Recognition of a HigA antidote protein by a nanobody

An arginine stands out from one helix of the target site, its long, positively charged side chain set beside a leucine, a methionine and an aspartate. The target is an addiction module antidote protein of the HigA family, from Bacteroidales, and the binder is a nanobody. Every structure and binding outcome described here is a computed prediction, and none comes from an assay.

Target sequence: MNELTAYIPTHPGAVIKEELEYRQISQKKFAELVSMPYSMLNEILNGKRPVSAEFALSVEAALGISADLLGRMQTRYNFTLARKDQKTLARLDAIRNICASLL

Starting nanobody: QVQLQESGGGSVQAGGSLRLSCVASGSTSPPEQTDWYRQAPGKQRELVAGIIGRAYKKYGDFVKGRFTISRDNAKNTVYLQMDSLKPEDTAVYYCAADYRTPSGSIATYWGHGTQVTVSS

Co-folded model of the target and the binder:
Amino acid sequence: MNELTAYIPTHPGAVIKEELEYRQISQKKFAELVSMPYSMLNEILNGKRPVSAEFALSVEAALGISADLLGRMQTRYNFTLARKDQKTLARLDAIRNICASLL
Amino acid sequence: QVQLQESGGGSVQAGGSLRLSCVASGSTSPPEQTDWYRQAPGKQRELVAGIIGRAYKKYGDFVKGRFTISRDNAKNTVYLQMDSLKPEDTAVYYCAADYRTPSGSIATYWGHGTQVTVSS
């Protein structure tokens, strides 16, 4: 395996998922507690949907995990993935080429 | 003000084990997150392990199951158990911890580092 593989940041949903498992709270029960459809919660906890500010505050109220921490984690996750995305990299190169005279 | 003190570093031969400790003082609550980083001469600092919230643990890819992070809240201490050490693990190891401030923000504190040397 290539020893130079880039680090993949943790999606904040994974932290929430582990906390629920630690407390033995089912995802279905937690979805009811925060008034969220189960499928939407499952997507968040599996890293397929972002943690919004409103959801982060609900998690803080329910579980005590800092909403600020969850928000910072989501931002880092989003940028790390975006910086590795090939369509994004190509578009950024095109922007740089067009805007080079502005620098 | 939170202060972090690393200990448990030292010299060991390849294949050996060390247990690092990061003891926090100056706080009445556990941190939101604690990470171990390392920096070898001439290299950039890299994440070794982290514990987020109560139960979530993460490890750098190079760890490959050799290190285990754990926490003892009664002692305000986070541990890094390092097994099967290699010369490549030689570095200064730092702990960093994120605490909730009275305003609800997050503040990050760093220890001063502990040297780990693994000889072949």

Residues are numbered sequentially along each chain, not by an antibody scheme. All replacements are in the binder, and each variant is built on and compared with the baseline, the best design up to that point. The first baseline is the starting nanobody, which has no reliable placement on the target.

The variant with Y56L in CDR2 and D98P in CDR3 is predicted to lose affinity. Leucine removes an aromatic ring, while proline removes a charge and constrains the backbone. Neither design has a dependable pose, so contacts cannot say which replacement is responsible. Both are dropped.

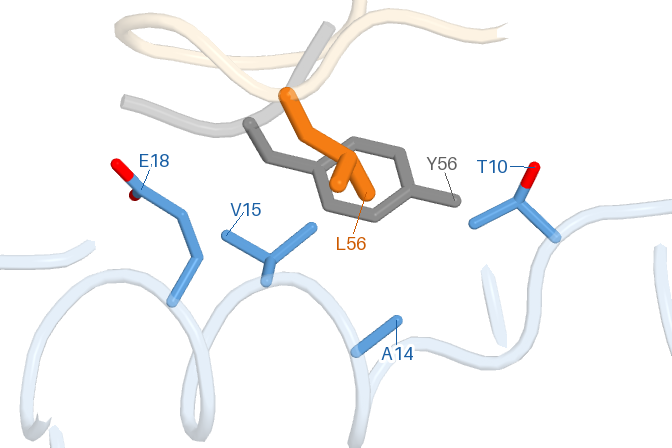
Y56L with target T10, A14, V15 and E18, showing the old side chain in gray, the new one in orange and target residues in blue. Here and below, any dashes link polar atoms that lie close in one sampled model; the text goes by what most predictions agree on, which may be fewer bonds.

Modelling places E32Q, in CDR1, below the baseline. Glutamine keeps the size of glutamate but lacks its charge, which suggests that the carboxylate is useful. With the pose unresolved, no partner can be named.

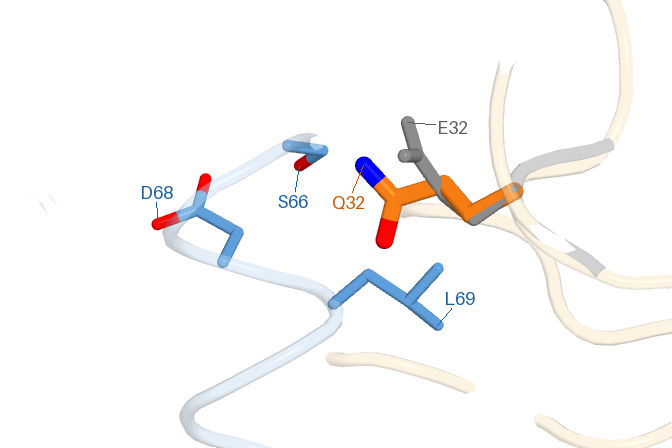
E32Q with target S66, D68 and L69.

The CDR2 variant with A55G and Y56V underperforms the baseline in predicted binding. Two adjacent side chains shrink, which may cost packing surface and loosen the loop, although the placement is too uncertain to show it.

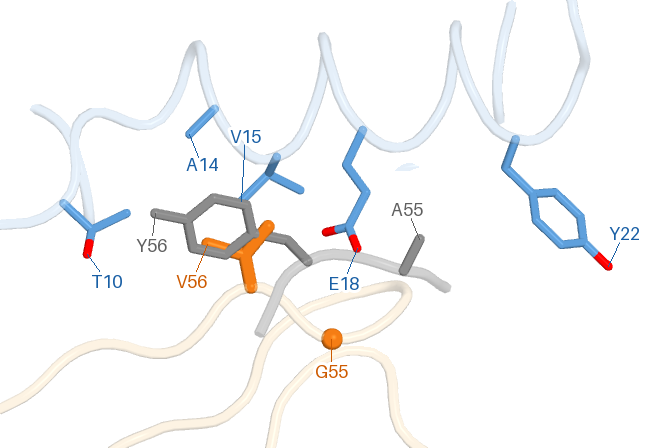
A55G and Y56V with target T10, A14, V15, E18 and Y22.

Should the binder carry Y56D in CDR2 and I106E in CDR3, its affinity is expected to fall. Two largely hydrophobic side chains become acids, which are costly to bury. That is a plausible cause, but there are no trustworthy contacts to support it.

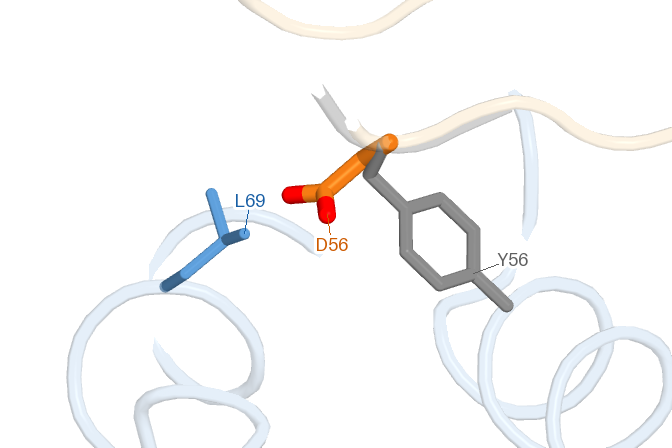
Y56D with target L69.

Introducing G104R in CDR3 leaves predicted binding about where it is. The loop appears to tolerate a long cationic side chain in place of glycine, but the binder still finds no definite position, and the replacement is not kept.

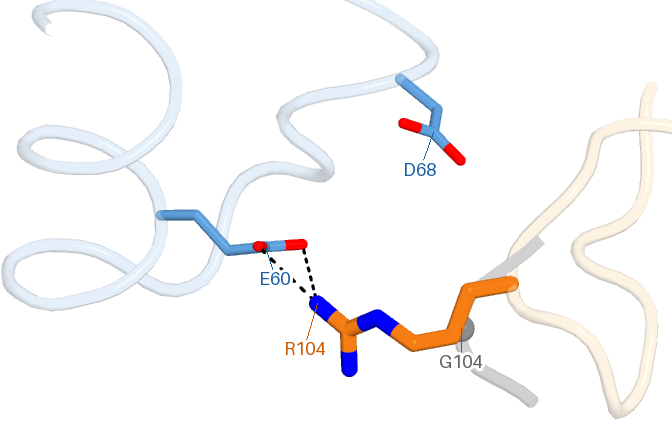
G104R with target E60 and D68.

Pairing Y56D in CDR2 with R100K in CDR3 gives what is probably a worse binder, by prediction. Lysine preserves the positive charge, so the exchange of ring for acid is the more drastic change. The pose remains uncertain, and the two effects cannot be separated.

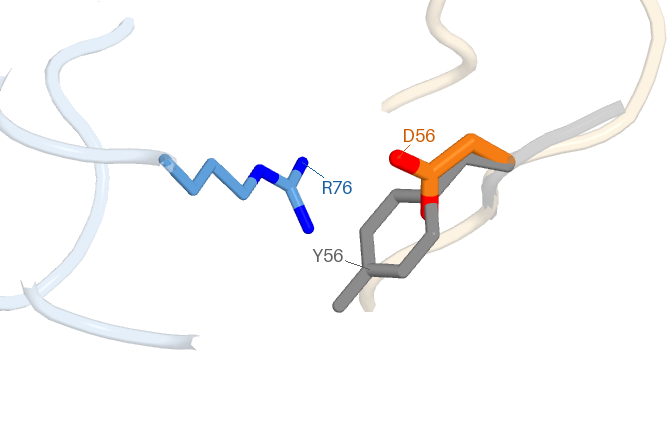
Y56D with target R76.

The R100M variant is predicted to keep the affinity of the baseline. Methionine retains a long, flexible side chain at this CDR3 position, so the charge seems dispensable in a binder that is still poorly placed. The baseline is unchanged.

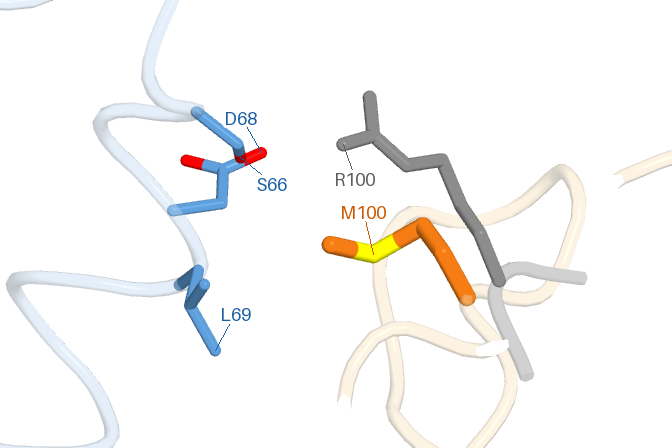
R100M with target S66, D68 and L69.

Computation puts Y56F level with the baseline. Phenylalanine lacks the hydroxyl but keeps the ring, whereas each earlier variant that removes the ring fares worse. Those variants all carry a second replacement and none has a reliable pose, so a preference for an aromatic residue is only an inference. Tyrosine stays.

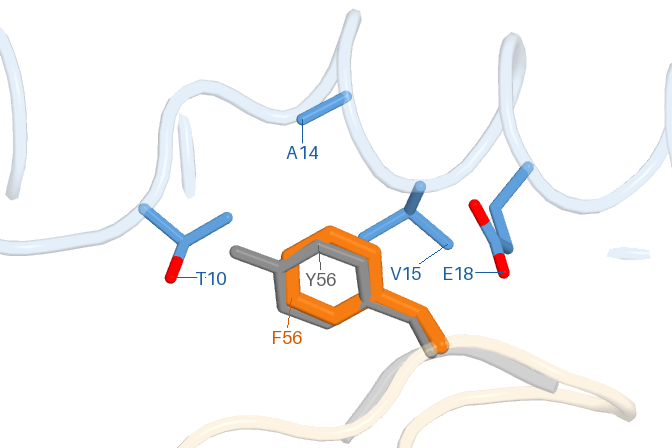
Y56F with target T10, A14, V15 and E18.

With E32Q in CDR1 and T101E in CDR3, predicted binding falls short of the baseline. No settled pose explains the result, but it agrees with that of E32Q alone: an acid added in CDR3 does not make up for the one taken from CDR1.

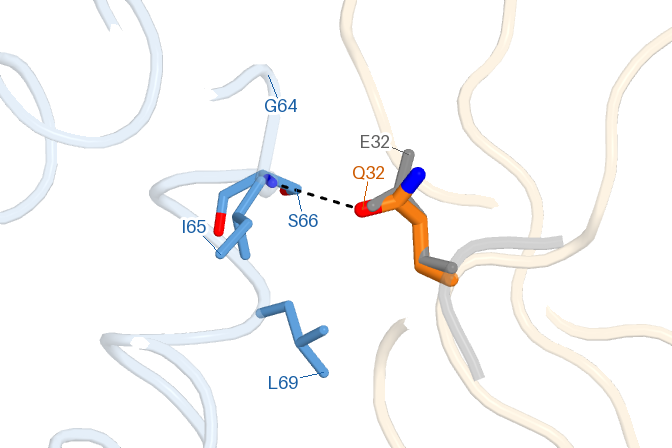
E32Q with target G64, I65, S66 and L69.

If the binder carries G53A in CDR2, its predicted affinity rises sharply. The complex now has a well-defined pose, in which the new methyl group grazes target V15, I65 and L69. Such light contact with a hydrophobic patch seems too little to explain the whole gain. Alanine also restricts a backbone that glycine leaves flexible, and may hold CDR2 in a shape that presents its other side chains to the target. This variant becomes the baseline.

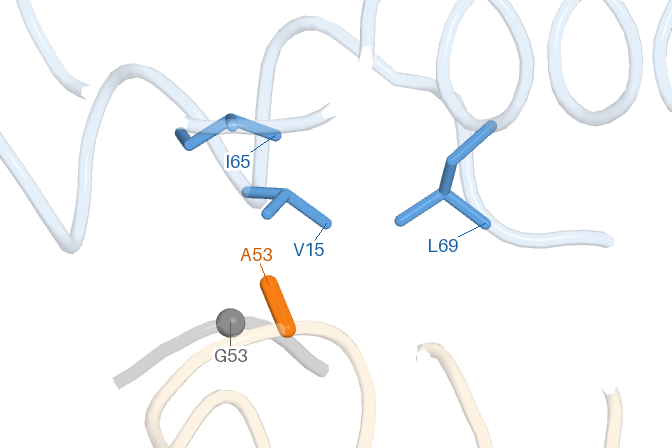
G53A with target V15, I65 and L69.

Introducing A55V in CDR2 leaves modelled binding essentially unchanged. Alanine has no consistent partner, whereas valine rests against target E18 and Y22, and the pose shifts. Binder E32 gains a salt bridge to target R72, and binder A53 settles against target I65. In exchange, binder R54 loses its bridge to target E18 and approaches the like charge of target R23, while binder D98 and I106 lose their respective contacts with target R72 and D68. Gains and losses appear to cancel, and alanine stays.

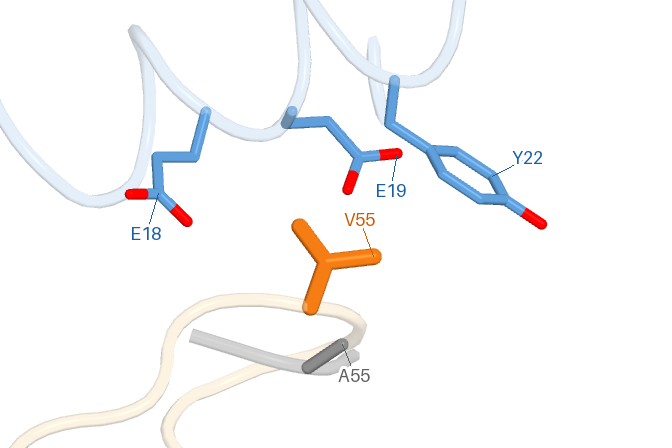
A55V with target E18, E19 and Y22.

The CDR2 pair R54A and Y56M is predicted to make a far worse binder. In the baseline, binder R54 forms salt bridges with target E18 and E19 and lies against target Y22, while binder Y56 covers target T10, A14, V15 and E18. The variant no longer has a reliable pose. Alanine offers no polar side chain, and methionine is probably a poor substitute for a flat ring, but their shares of the loss are unknown.

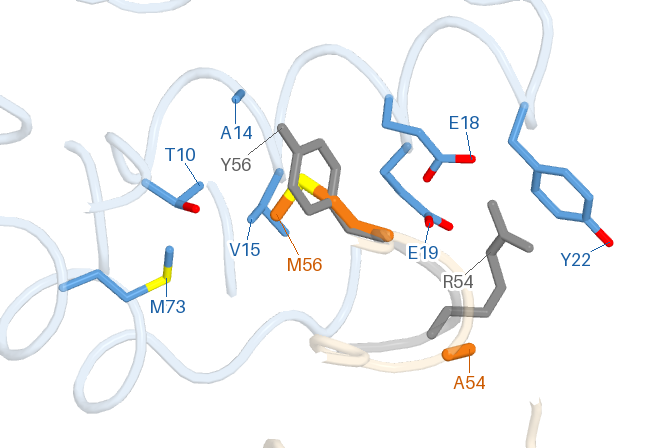
R54A and Y56M with target T10, A14, V15, E18, E19, Y22 and M73.

The variant with Q33G in CDR1 and Y56T in CDR2 is expected to lose much of its affinity. Binder Q33 only brushes target L69, while Y56 makes broad contact, and without them the defined pose disappears. Threonine is probably too short to span the surface under the ring, although a more flexible CDR1 may also contribute.

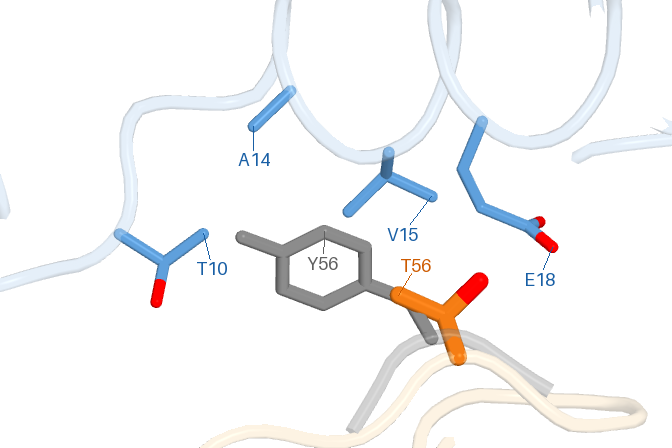
Y56T with target T10, A14, V15 and E18.

Modelling places the combination of R54S in CDR2 and T108D in CDR3 above the baseline. Serine gives up the salt bridges to target E18 and E19, but hydrogen bonds to E19 through both backbone and side chain and stays against target Y22. Aspartate forms a salt bridge with target R72, where threonine has no lasting contact.

Elsewhere, binder A53 and A55 close against target I65 and Y22 respectively, and binder E32 hydrogen bonds to the backbone of target S66, though binder I52 leaves target M73. The smaller residue may let CDR2 sit closer while the new ion pair secures CDR3. Neither replacement is tested alone, and both join G53A in the baseline.

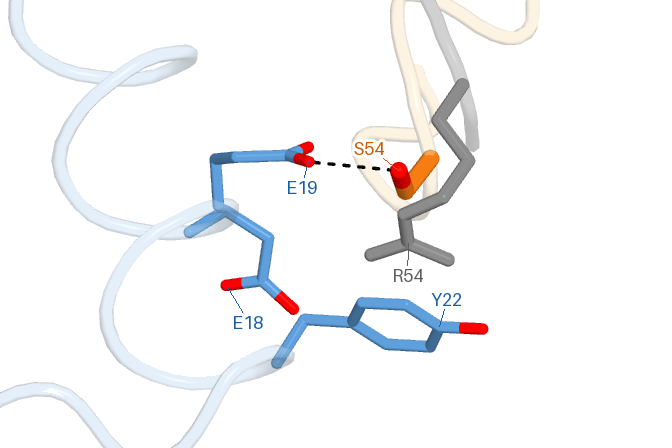
R54S with target E18, E19 and Y22.

The variant with K58Q in CDR2 and D98V in CDR3 far outperforms the baseline in predicted binding. Lysine only skims target Y7 and T10, whereas the neutral amide of glutamine hydrogen bonds to T10. Position 98 makes little contact either way, with aspartate grazing target L69 and valine grazing target R72. Binder I52 also regains target M73, and binder S105 hydrogen bonds to target D68. Removing two charges that have no salt bridge to the target in this baseline may lower the cost of shedding water, but the credit belongs to the pair. Both are carried forward.

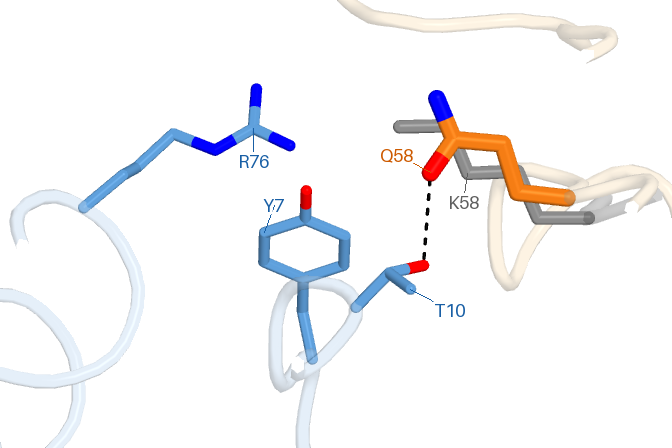
K58Q with target Y7, T10 and R76.

Should the binder carry S54K in CDR2 and I106Y in CDR3, its predicted affinity falls steeply. In the baseline, serine hydrogen bonds to target E19 and isoleucine fits against target D68, L69 and R72, but the variant cannot be placed with confidence. An earlier baseline accommodates arginine at position 54, so a long cation there is not enough in itself to prevent docking. Crowding by the tyrosine is therefore a reasonable suspicion, though lysine may also fit the current loop poorly.

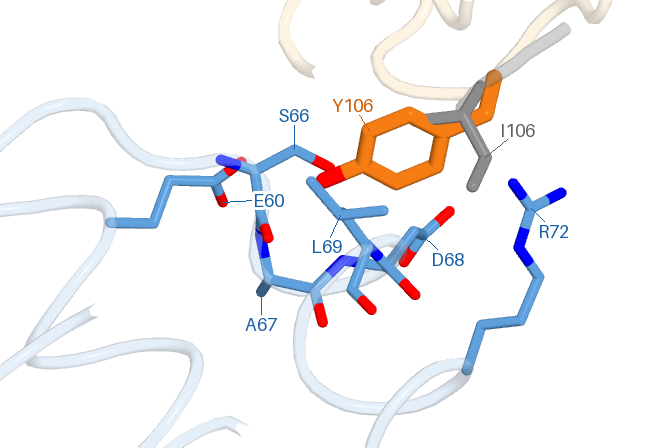
I106Y with target E60, S66, A67, D68, L69 and R72.

Introducing I52V in CDR2 with D108V in CDR3 greatly lowers computed binding. The nanobody takes a different pose. Position 52 keeps target M73 but trades target V15 for L69, while position 108 loses its salt bridge to target R72 and lies against target Y7. Loss of the ion pair, the shorter side chain at 52, or both may release the earlier arrangement.

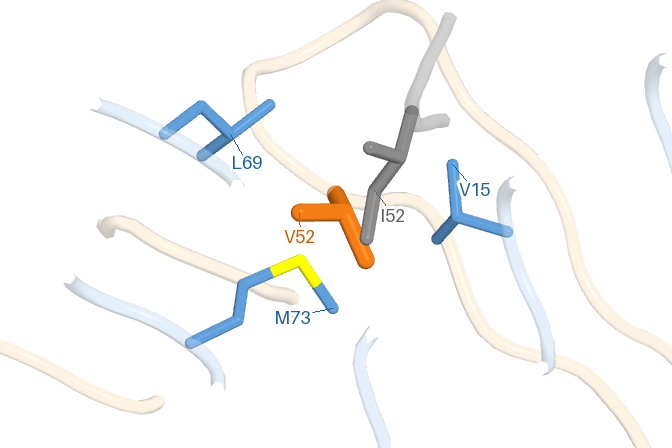
I52V with target V15, L69 and M73.

The CDR3 pair V98E and D108N is computed to make a much worse binder. Glutamate at 98 turns a glancing contact with target R72 into a salt bridge, while asparagine at 108 loses that partner and finds no other. The pose shifts, breaking the hydrogen bonds from binder Q58 to target T10 and from binder S105 to target D68. Binder R100 exchanges its hydrogen bond to the backbone of target G64 for one to target S66. Reaching the same arginine from another position seems to pull the rest of the interface out of register.

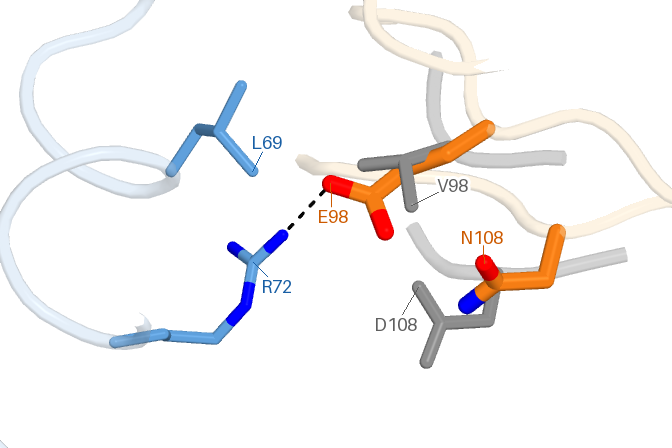
V98E and D108N with target L69 and R72.

The R100M variant, now made on a baseline with a defined pose, is predicted to keep its affinity. Arginine forms a salt bridge with target E60, hydrogen bonds to the backbone of target G64 and lies along target S66. Methionine keeps only the S66 contact. The polar interactions apparently add little on balance, perhaps because they barely repay the loss of water around the charges. Arginine is retained.

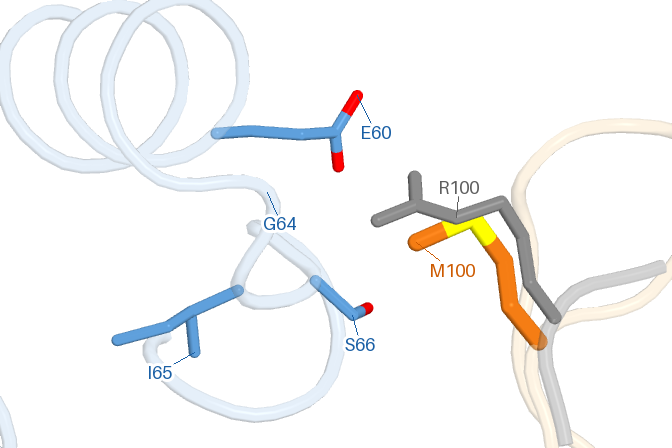
R100M with target E60, G64, I65 and S66.

The best design overall carries G53A, R54S, K58Q, D98V and T108D. It is predicted to bind far better than the starting nanobody, and its interface is modelled with confidence.

Final nanobody: QVQLQESGGGSVQAGGSLRLSCVASGSTSPPEQTDWYRQAPGKQRELVAGIIASAYKQYGDFVKGRFTISRDNAKNTVYLQMDSLKPEDTAVYYCAAVYRTPSGSIADYWGHGTQVTVSS

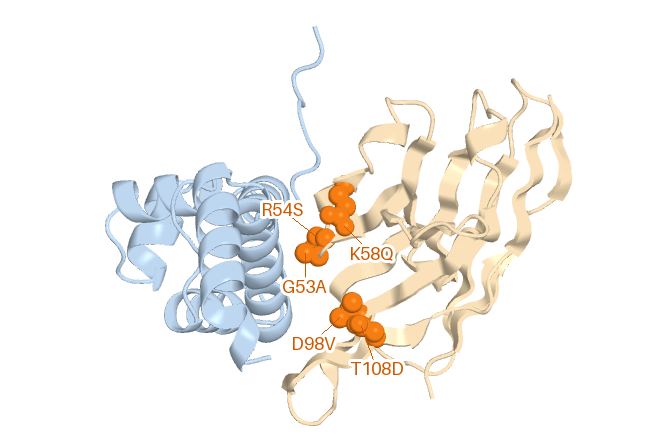
The whole final complex, with the target in pale blue, the binder in pale orange and the side chains that differ from the start as orange spheres.

The predictions favor a binder that lays CDR2 across the target's hydrophobic patch and the neighboring helix face. Alanine in place of glycine at binder position 53, against target I65, is the one large gain traced to a single replacement. Around it, the favored design has isoleucine at 52 on target V15 and M73, and an aromatic ring at 56 over target T10, A14, V15 and E18. Position 55, beside target Y22, accepts alanine or valine. Neutral hydrogen-bonding residues complete this face, with serine at 54 for target E19 and glutamine at 58 for target T10, although each is favored only as part of a pair.

In CDR3, the predictions favor aspartate at 108 for target R72, an uncharged valine at 98, and isoleucine at 106 against target D68, L69 and R72, with binder S105 hydrogen bonding to target D68. Position 100 takes arginine or methionine about equally well. In CDR1, glutamate at 32, which meets the backbone of target S66, is preferred to glutamine. The changes to avoid, judged mostly from paired replacements, are a nonaromatic residue at 56, an acid or a bulky ring at 106, and removing the acid from 108 or moving it to 98.